Engineer: The target is a virulence factor domain-containing protein from Alphaproteobacteria: MAEVTVVYWRDIPAQVIVGRGRKGAKRQLAERFEKAIDRCAMRVGAAGTDAYLAEWRRGEPYEVPGTPEEAAAREAERLEAAYDQDRLKALIENDGRDATAGEPAGIETTGSTGGES

The starting nanobody, numbered sequentially along its chain, is: EVQLVESGGGLVQPGRSLTLSCAASGFDNDNGRMGWYRQAPGKQRELVAAIGIILKFLADSVKGRFTISRDNAKNSIYLQMNSLRPEDTALYYCARFQPDTEKLELVWGQGTQVTVSS

Predicted structure:
Amino acid sequence: MAEVTVVYWRDIPAQVIVGRGRKGAKRQLAERFEKAIDRCAMRVGAAGTDAYLAEWRRGEPYEVPGTPEEAAAREAERLEAAYDQDRLKALIENDGRDATAGEPAGIETTGSTGGES
Amino acid sequence: EVQLVESGGGLVQPGRSLTLSCAASGFDNDNGRMGWYRQAPGKQRELVAAIGIILKFLADSVKGRFTISRDNAKNSIYLQMNSLRPEDTALYYCARFQPDTEKLELVWGQGTQVTVSS
Repeated sequence: MAEVTVVYWRDIPAQVIVGRGRKGAKRQLAERFEKAIDRCAMRVGAAGTDAYLAEWRRGEPYEVPGTPEEAAAREAERLEAAYDQDRLKALIENDGRDATAGEPAGIETTGSTGGES
Repeated sequence: EVQLVESGGGLVQPGRSLTLSCAASGFDNDNGRMGWYRQAPGKQRELVAAIGIILKFLADSVKGRFTISRDNAKNSIYLQMNSLRPEDTALYYCARFQPDTEKLELVWGQGTQVTVSS
């Protein structure tokens, strides 16, 4: 089993990291992902250092079978397939956020059942 | 092992131009965003310009006077500074963001001094 962490800018993935330190593996996603992040950052006015850096995050770790190198490659391919051209365009047009991740805070109990995670 | 080396600073008169260079080495080809920051004495470090794959950013204080460019073959970025003013006097730092580390941080160069004075 290998522990996978995906690095995002807002909800746009950029990189897969598997394991820790010297025995881990990593895989940068295709260039179109960095382009999407650039477009989104310019569109939303987050091109300044503090705003840009503040939007980087690590997703929840999860486990998959295989070696770190196999897991990194497979998870990168899965993400590239899941985040096709249309999904990246939709993310850019929605300020870098998935529609479900953008549920209004402080209105109704939107986090009460599918909550914090 | 990673290294950013700035050059091109100096003492110039107001209205003159300088070009700063920053050469990156030891990085993977995974290059997100690079930029130029400056810190005047007694002030906080501030972003001057940034460049990504398609992103270019310039601070309002330097728009129309400075431009940023990148040469991927030389793994370098440049800051063309025209119409320099005394308030541009600062230590100029190159920085590069690396999202592939456990820390989501900037990597910094040592800086190159720009002094604009008559």

All structures and effects on binding here come from computed models of the complex, not from measurements.

What happens when the first step makes R33Y in the binder's CDR1 and L55G in CDR2?

Analyst: The pair is computed to be strongly unfavorable, so the starting design remains the current lead. Y33 keeps the arginine's contact with target Y52 and adds target L53, but loses the hydrogen bond to the target's A47 backbone. Binder L55 lay against target D38, M42 and A47, with a backbone hydrogen bond to D38, whereas glycine only grazes D38 and M42. Removing that hydrophobic side chain plausibly does the damage.

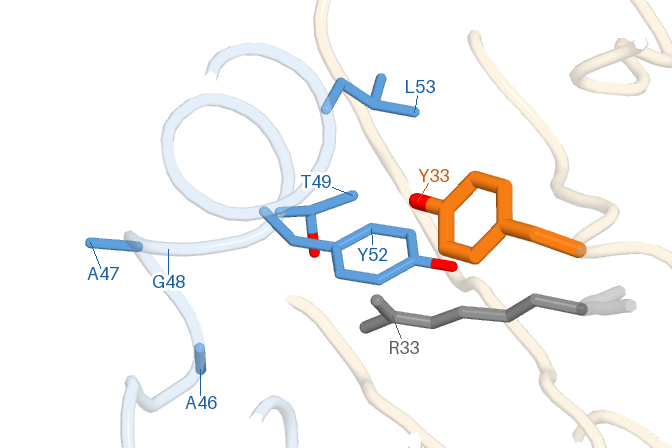
R33Y is shown near target A47, Y52 and L53, with the old side chain gray, the new one orange and target residues blue. Throughout, dashed lines are the polar contacts of just the one model drawn; the discussion ignores those that don't recur across predictions.

Engineer: What about R33Y with F57H in CDR2?

Analyst: This step is computed to be favorable and becomes the current lead. Y33 preserves the arginine's contacts with target A47 and Y52, and also rests against target T49, hydrogen bonding to its backbone and side chain. H57 covers target A47 and G48 as phenylalanine did. A ring with a hydroxyl seems suited to the partly polar patch around binder position 33, though the two changes share the credit.

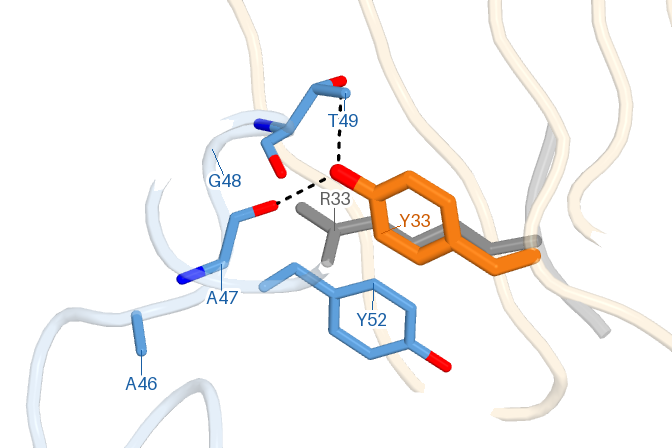
R33Y is shown beside target A47, G48, T49 and Y52.

Engineer: On that lead, how do N31S and G32K in CDR1 fare?

Analyst: They are computed to be favorable, and both carry forward. Binder N31 hydrogen bonded to target E31, while S31 bonds to target E34. K32 keeps the glycine's backbone bond to E34, with no salt bridge apparent. Binder D30 gains a hydrogen bond to target Q15 and a salt bridge to target K26, although Y33 loses its bonds to target T49. The benefit may come from repositioning the loop.

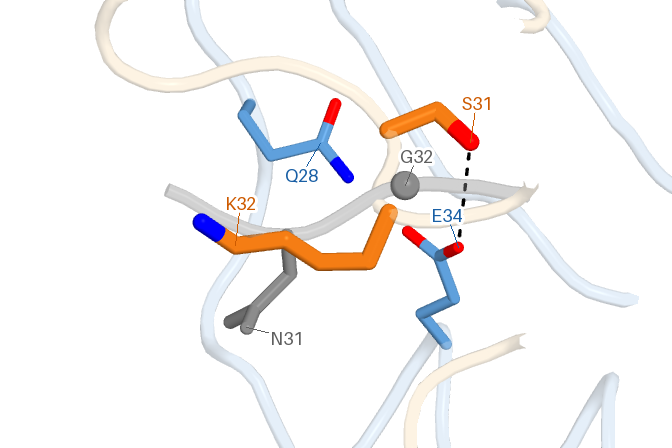
N31S and G32K appear near target Q28 and E34, with the old binder laid onto the new pose.

Engineer: Suppose Y33R restores the arginine, alongside I53L in CDR2.

Analyst: That is computed to be highly unfavorable, and neither change stays. R33 still meets target A47 and Y52 but lacks the backbone bond to target E34. Binder L53 retains the isoleucine's contacts. Elsewhere, binder D30 and S31 lose their new polar links, and binder D28 and D100 pair with target K26 instead. A disturbed CDR1 may contribute, as may the leucine's different shape.

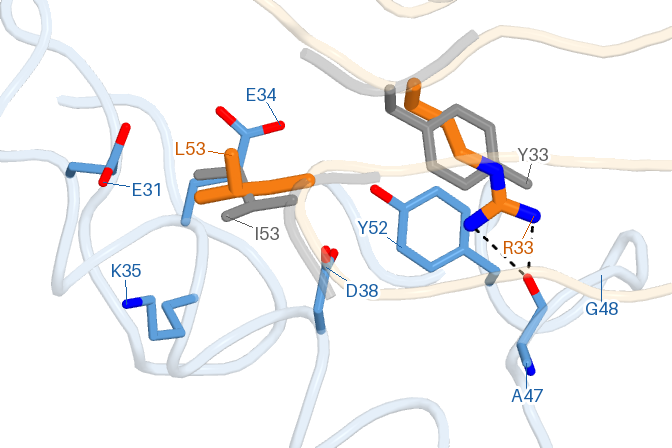
I53L and Y33R are shown with target E31, E34, K35, D38, A47 and Y52.

Engineer: And Y33D together with F97P in CDR3?

Analyst: The combination is computed to be very unfavorable. In the current lead, Y33 lies against target Y52, and F97 against target L53 and W56. The variant cannot be placed reliably, so its contacts are unknown. Replacing both rings with a charge and a backbone-constraining proline could undermine that hydrophobic packing.

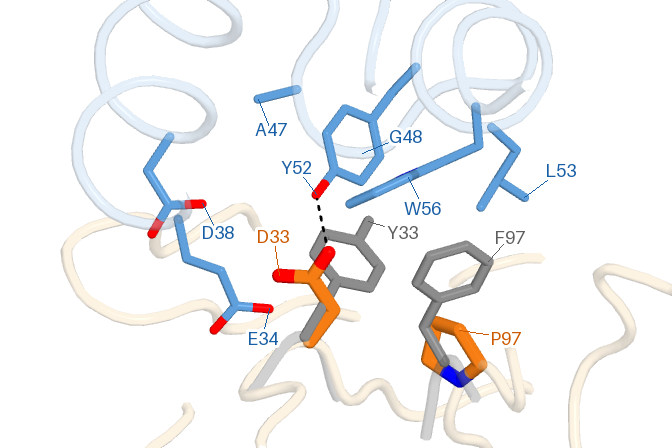
Y33D and F97P are shown with target A47, Y52, L53 and W56.

Engineer: What do P99I and T101L do in CDR3?

Analyst: Computed to be favorable, they join the current lead. I99 keeps the proline's contact with target Q15 and backbone bond to target K26, and also reaches target V7 and W56. L101 keeps the threonine's contact with target I17 and backbone bond to target R58, adding target T5 and R20. Binder Y33 also regains its bonds to target T49. Larger aliphatic side chains probably cover the nonpolar parts of the target's strands more fully.

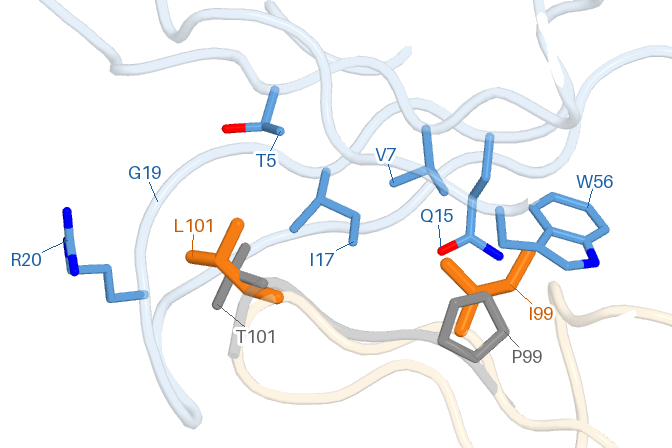
P99I and T101L are shown among target T5, V7, Q15, I17, R20 and W56.

Engineer: How about N29E in CDR1 with E102Y in CDR3?

Analyst: The effect is computed to be about neutral, so the lead stands. E29 keeps the backbone bond to target Q15 and adds a bond to the target's Q28 backbone. Binder position 102 only brushes target R20 and R58 with either side chain. Binder L104 and L106 lose some packing, which might offset any gain.

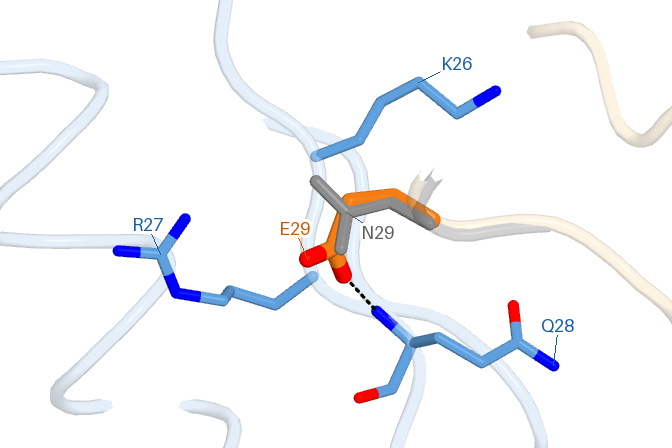
N29E is shown near target K26, R27 and Q28.

Engineer: What if I53L is paired with L104I in CDR3?

Analyst: This pairing is computed to be unfavorable. Binder L53 still touches target E31, E34 and K35 and bonds through its backbone to target D38. Binder L104 spanned target W56, R57 and R58, but isoleucine reaches only W56. Both changes move a side-chain branch, so shape is the likely issue, though this step cannot say at which site.

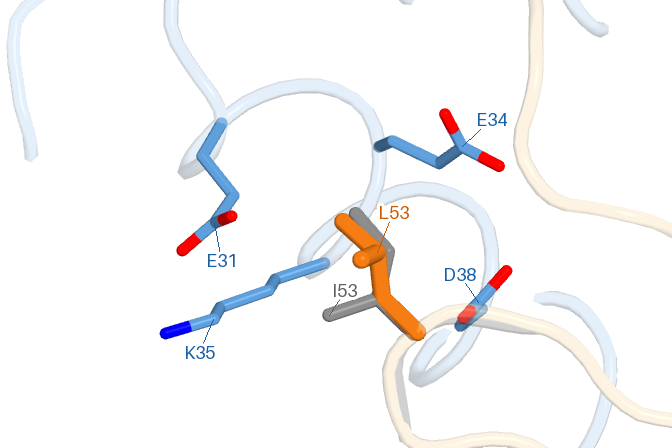
I53L is shown against target E31, E34, K35 and D38.

Engineer: What comes of L55V in CDR2 with I99L in CDR3?

Analyst: They are computed to be strongly unfavorable. The shorter V55 holds target D38 and M42 but no longer reaches target A47. L99 retains target Q15 and W56 while losing target V7 and the backbone bond to target K26. Binder D30's salt bridge and Y33's bonds to target T49 also disappear. Hydrophobicity alone seems insufficient without the right length and branching.

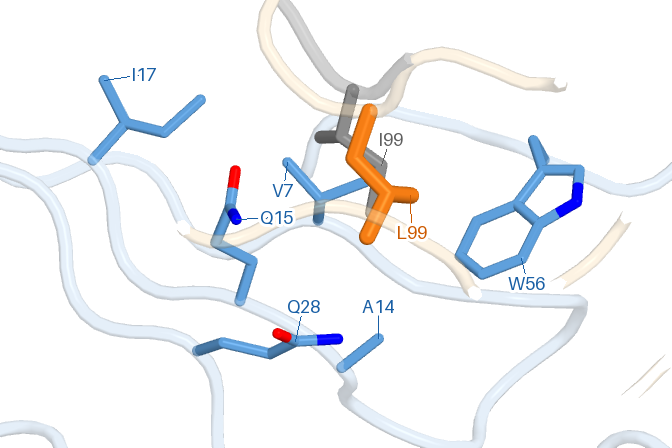
I99L is shown with target V7, Q15, I17 and W56.

Engineer: And N29H with F97G?

Analyst: That step is computed to be unfavorable. H29 makes the same backbone bond to target Q15 as asparagine. Glycine gives up F97's packing against target L53 and W56, and binder L104 loses target R57 and R58. The gap left by the ring is the likelier cause.

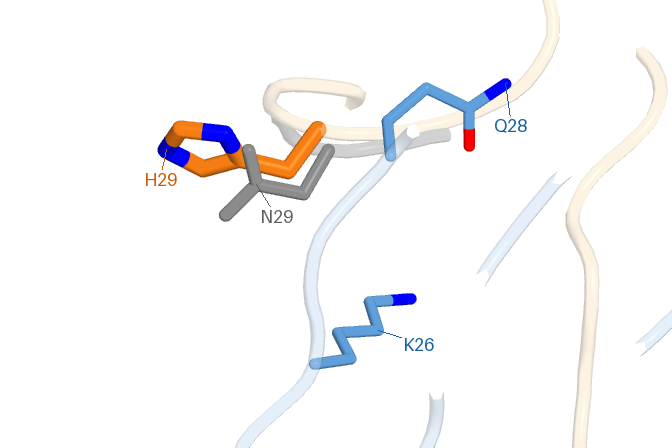
N29H is shown beside target K26 and Q28.

Engineer: How does the binder respond to I54V in CDR2 plus F97L?

Analyst: The result is computed to be essentially unchanged, and neither is adopted. V54 keeps the isoleucine's contacts with target K35, D38 and R39, including the backbone bond, but loses target M42. L97 meets target L53 and W56 as phenylalanine did, suggesting that this position need not be aromatic.

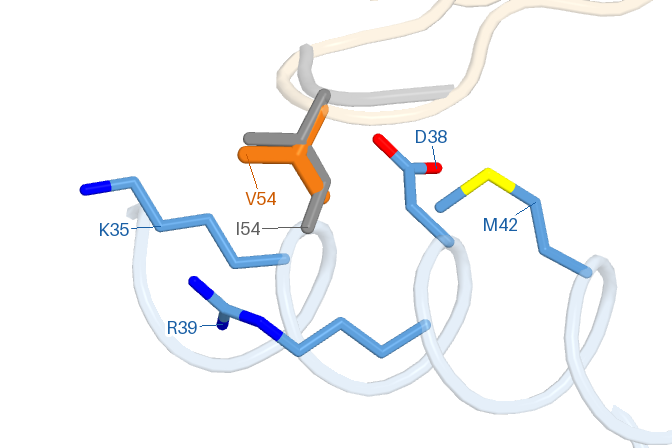
I54V is shown with target K35, D38, R39 and M42.

Engineer: What about I54N and H57L, both in CDR2?

Analyst: Together they are computed to be severely unfavorable. In the current lead, I54 lies along the target helix from K35 to M42, and H57 covers target A47 and G48. No dependable binding arrangement emerges for the variant. Polar asparagine may be a poor substitute on that helix, but H57L could also be responsible.

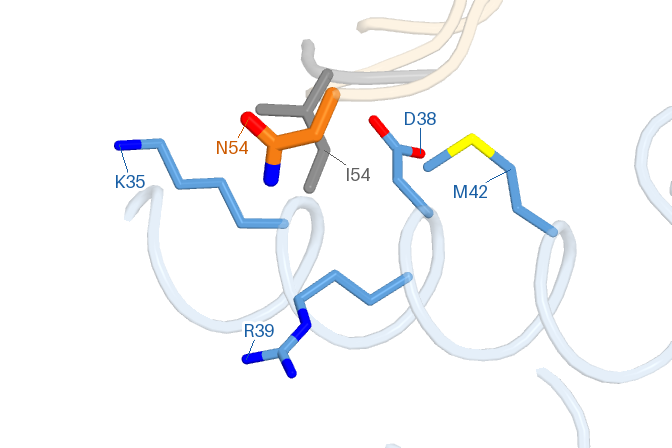
I54N appears near target K35, D38, R39 and M42, with the variant laid onto the earlier design's pose.

Engineer: Where does Y33M with D100K in CDR3 leave things?

Analyst: It is computed to be unfavorable. Methionine still touches target Y52 but has no hydroxyl, and the hydrogen bonds to target A47 and T49 vanish. Binder framework residue Y37 loses its bond to T49 too. K100 gains a backbone bond to target R58, which the aspartate only skimmed. That gain apparently cannot replace the lost polar contacts.

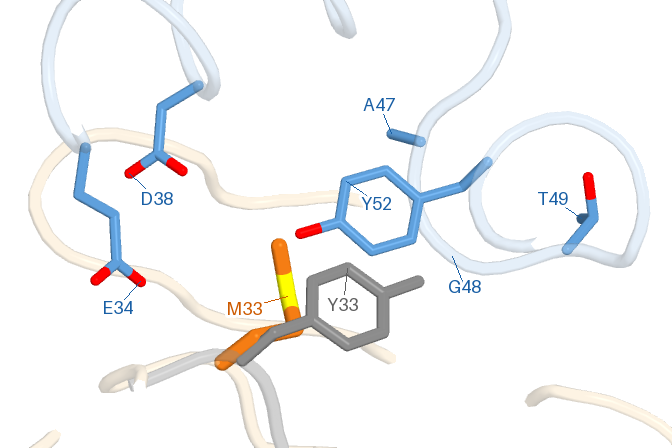
Y33M is shown near target A47, G48, T49 and Y52.

Engineer: What follows from G52A in CDR2 and F97M?

Analyst: These changes are computed to be unfavorable. Binder G52 had only marginal contact with target D38, and alanine adds a faint touch on target E34. M97 keeps the ring's partners, target L53 and W56. Those local contacts explain little, but binder Y33's bonds and L106's packing at target T49 are lost, suggesting an indirect effect.

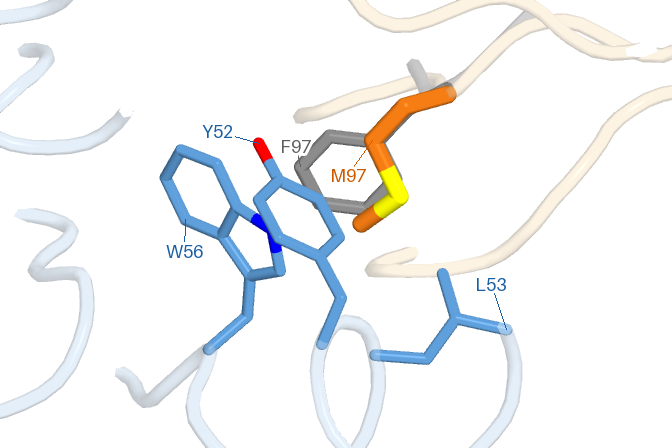
F97M is shown with target Y52, L53 and W56.

Engineer: And if F97L is combined with L104I?

Analyst: The pair is computed to be roughly neutral, leaving the lead in place. L97 retains target W56 but loses target L53, while I104 retains target W56 and R58 but loses target R57. Some CDR1 hydrogen bonds rearrange. Since L104I is tolerated here, I53L becomes the stronger suspect in their earlier pairing.

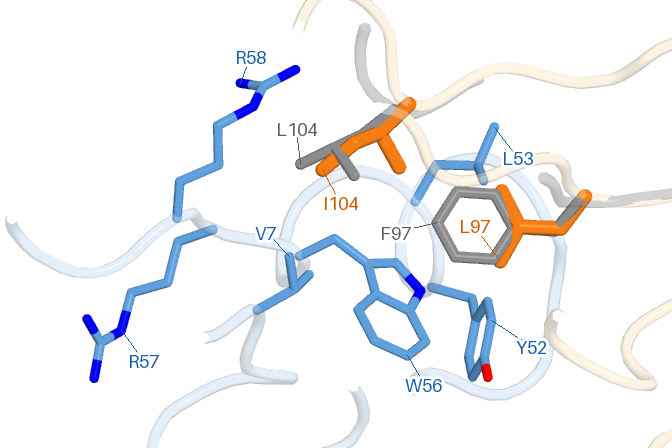
L104I and F97L are shown around target L53, W56, R57 and R58.

Engineer: How does N29Y do alongside F97G?

Analyst: This variant is computed to be unfavorable. Y29 preserves the backbone bond to target Q15, but G97 has no stable contact where phenylalanine met target L53 and W56. Binder L101 also loses target T5 and its bond to target R58, despite new packing elsewhere. A similar outcome with either histidine or tyrosine at binder position 29 points toward the glycine.

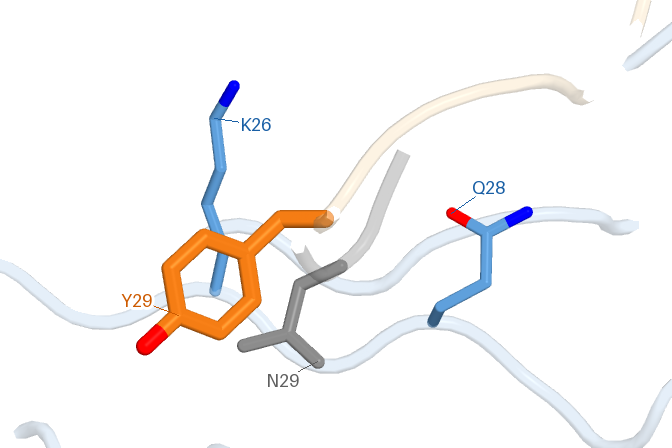
N29Y is shown next to target K26 and Q28.

Engineer: What about I54Y with F97M?

Analyst: The step is computed to be unfavorable. Y54 keeps target D38, R39 and M42 but loses target K35, while M97 retains target L53 and W56. Tyrosine may be too bulky for the helix surface. However, both steps containing F97M fall behind, so the flexible methionine may contribute.

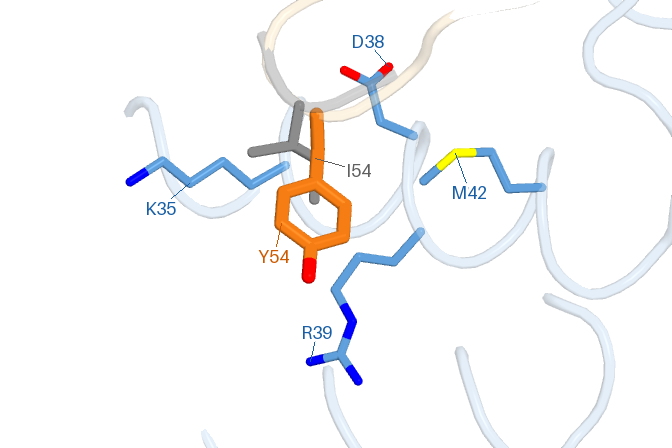
I54Y is shown against target K35, D38, R39 and M42.

Engineer: Which design is best overall?

Analyst: It carries N31S, G32K, R33Y, F57H, P99I and T101L. It is computed to be far more favorable than the start, with a confidently predicted interface. Its sequence is: EVQLVESGGGLVQPGRSLTLSCAASGFDNDSKYMGWYRQAPGKQRELVAAIGIILKHLADSVKGRFTISRDNAKNSIYLQMNSLRPEDTALYYCARFQIDLEKLELVWGQGTQVTVSS

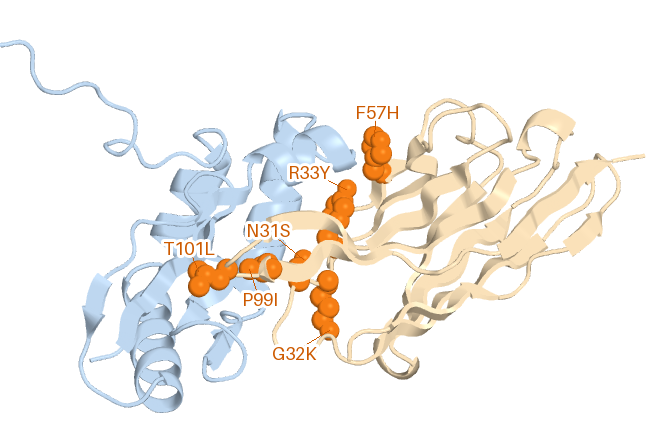
The whole final complex shows the target in pale blue and the binder in pale orange, with side chains that differ from the start as orange spheres.

Engineer: What does this target want from a binder?

Analyst: The changes came in pairs, so single-position preferences are inferences. In CDR1, the predictions favor tyrosine at 33, with its ring against target Y52 and hydrogen bonds to target A47 and T49. Binder D30 and S31 add polar support at target K26 and E34.

In CDR2, they favor branched hydrophobic I53, I54 and L55 along the target helix, with their backbones bonded to target D38. Valine appears acceptable at 54, and histidine at 57 fits over target A47 and G48.

In CDR3, they favor phenylalanine or leucine at 97 against target W56, I99 and L101 across the target's strands around V7 and I17, and leucine or isoleucine at 104.

The predictions argue against glycine at binder positions 55 or 97, proline or methionine at 97, replacing Y33, and asparagine or tyrosine at 54. Even conservative swaps at 53, 55 and 99 deserve caution, because the modelled fit appears to depend on side-chain shape as well as hydrophobicity.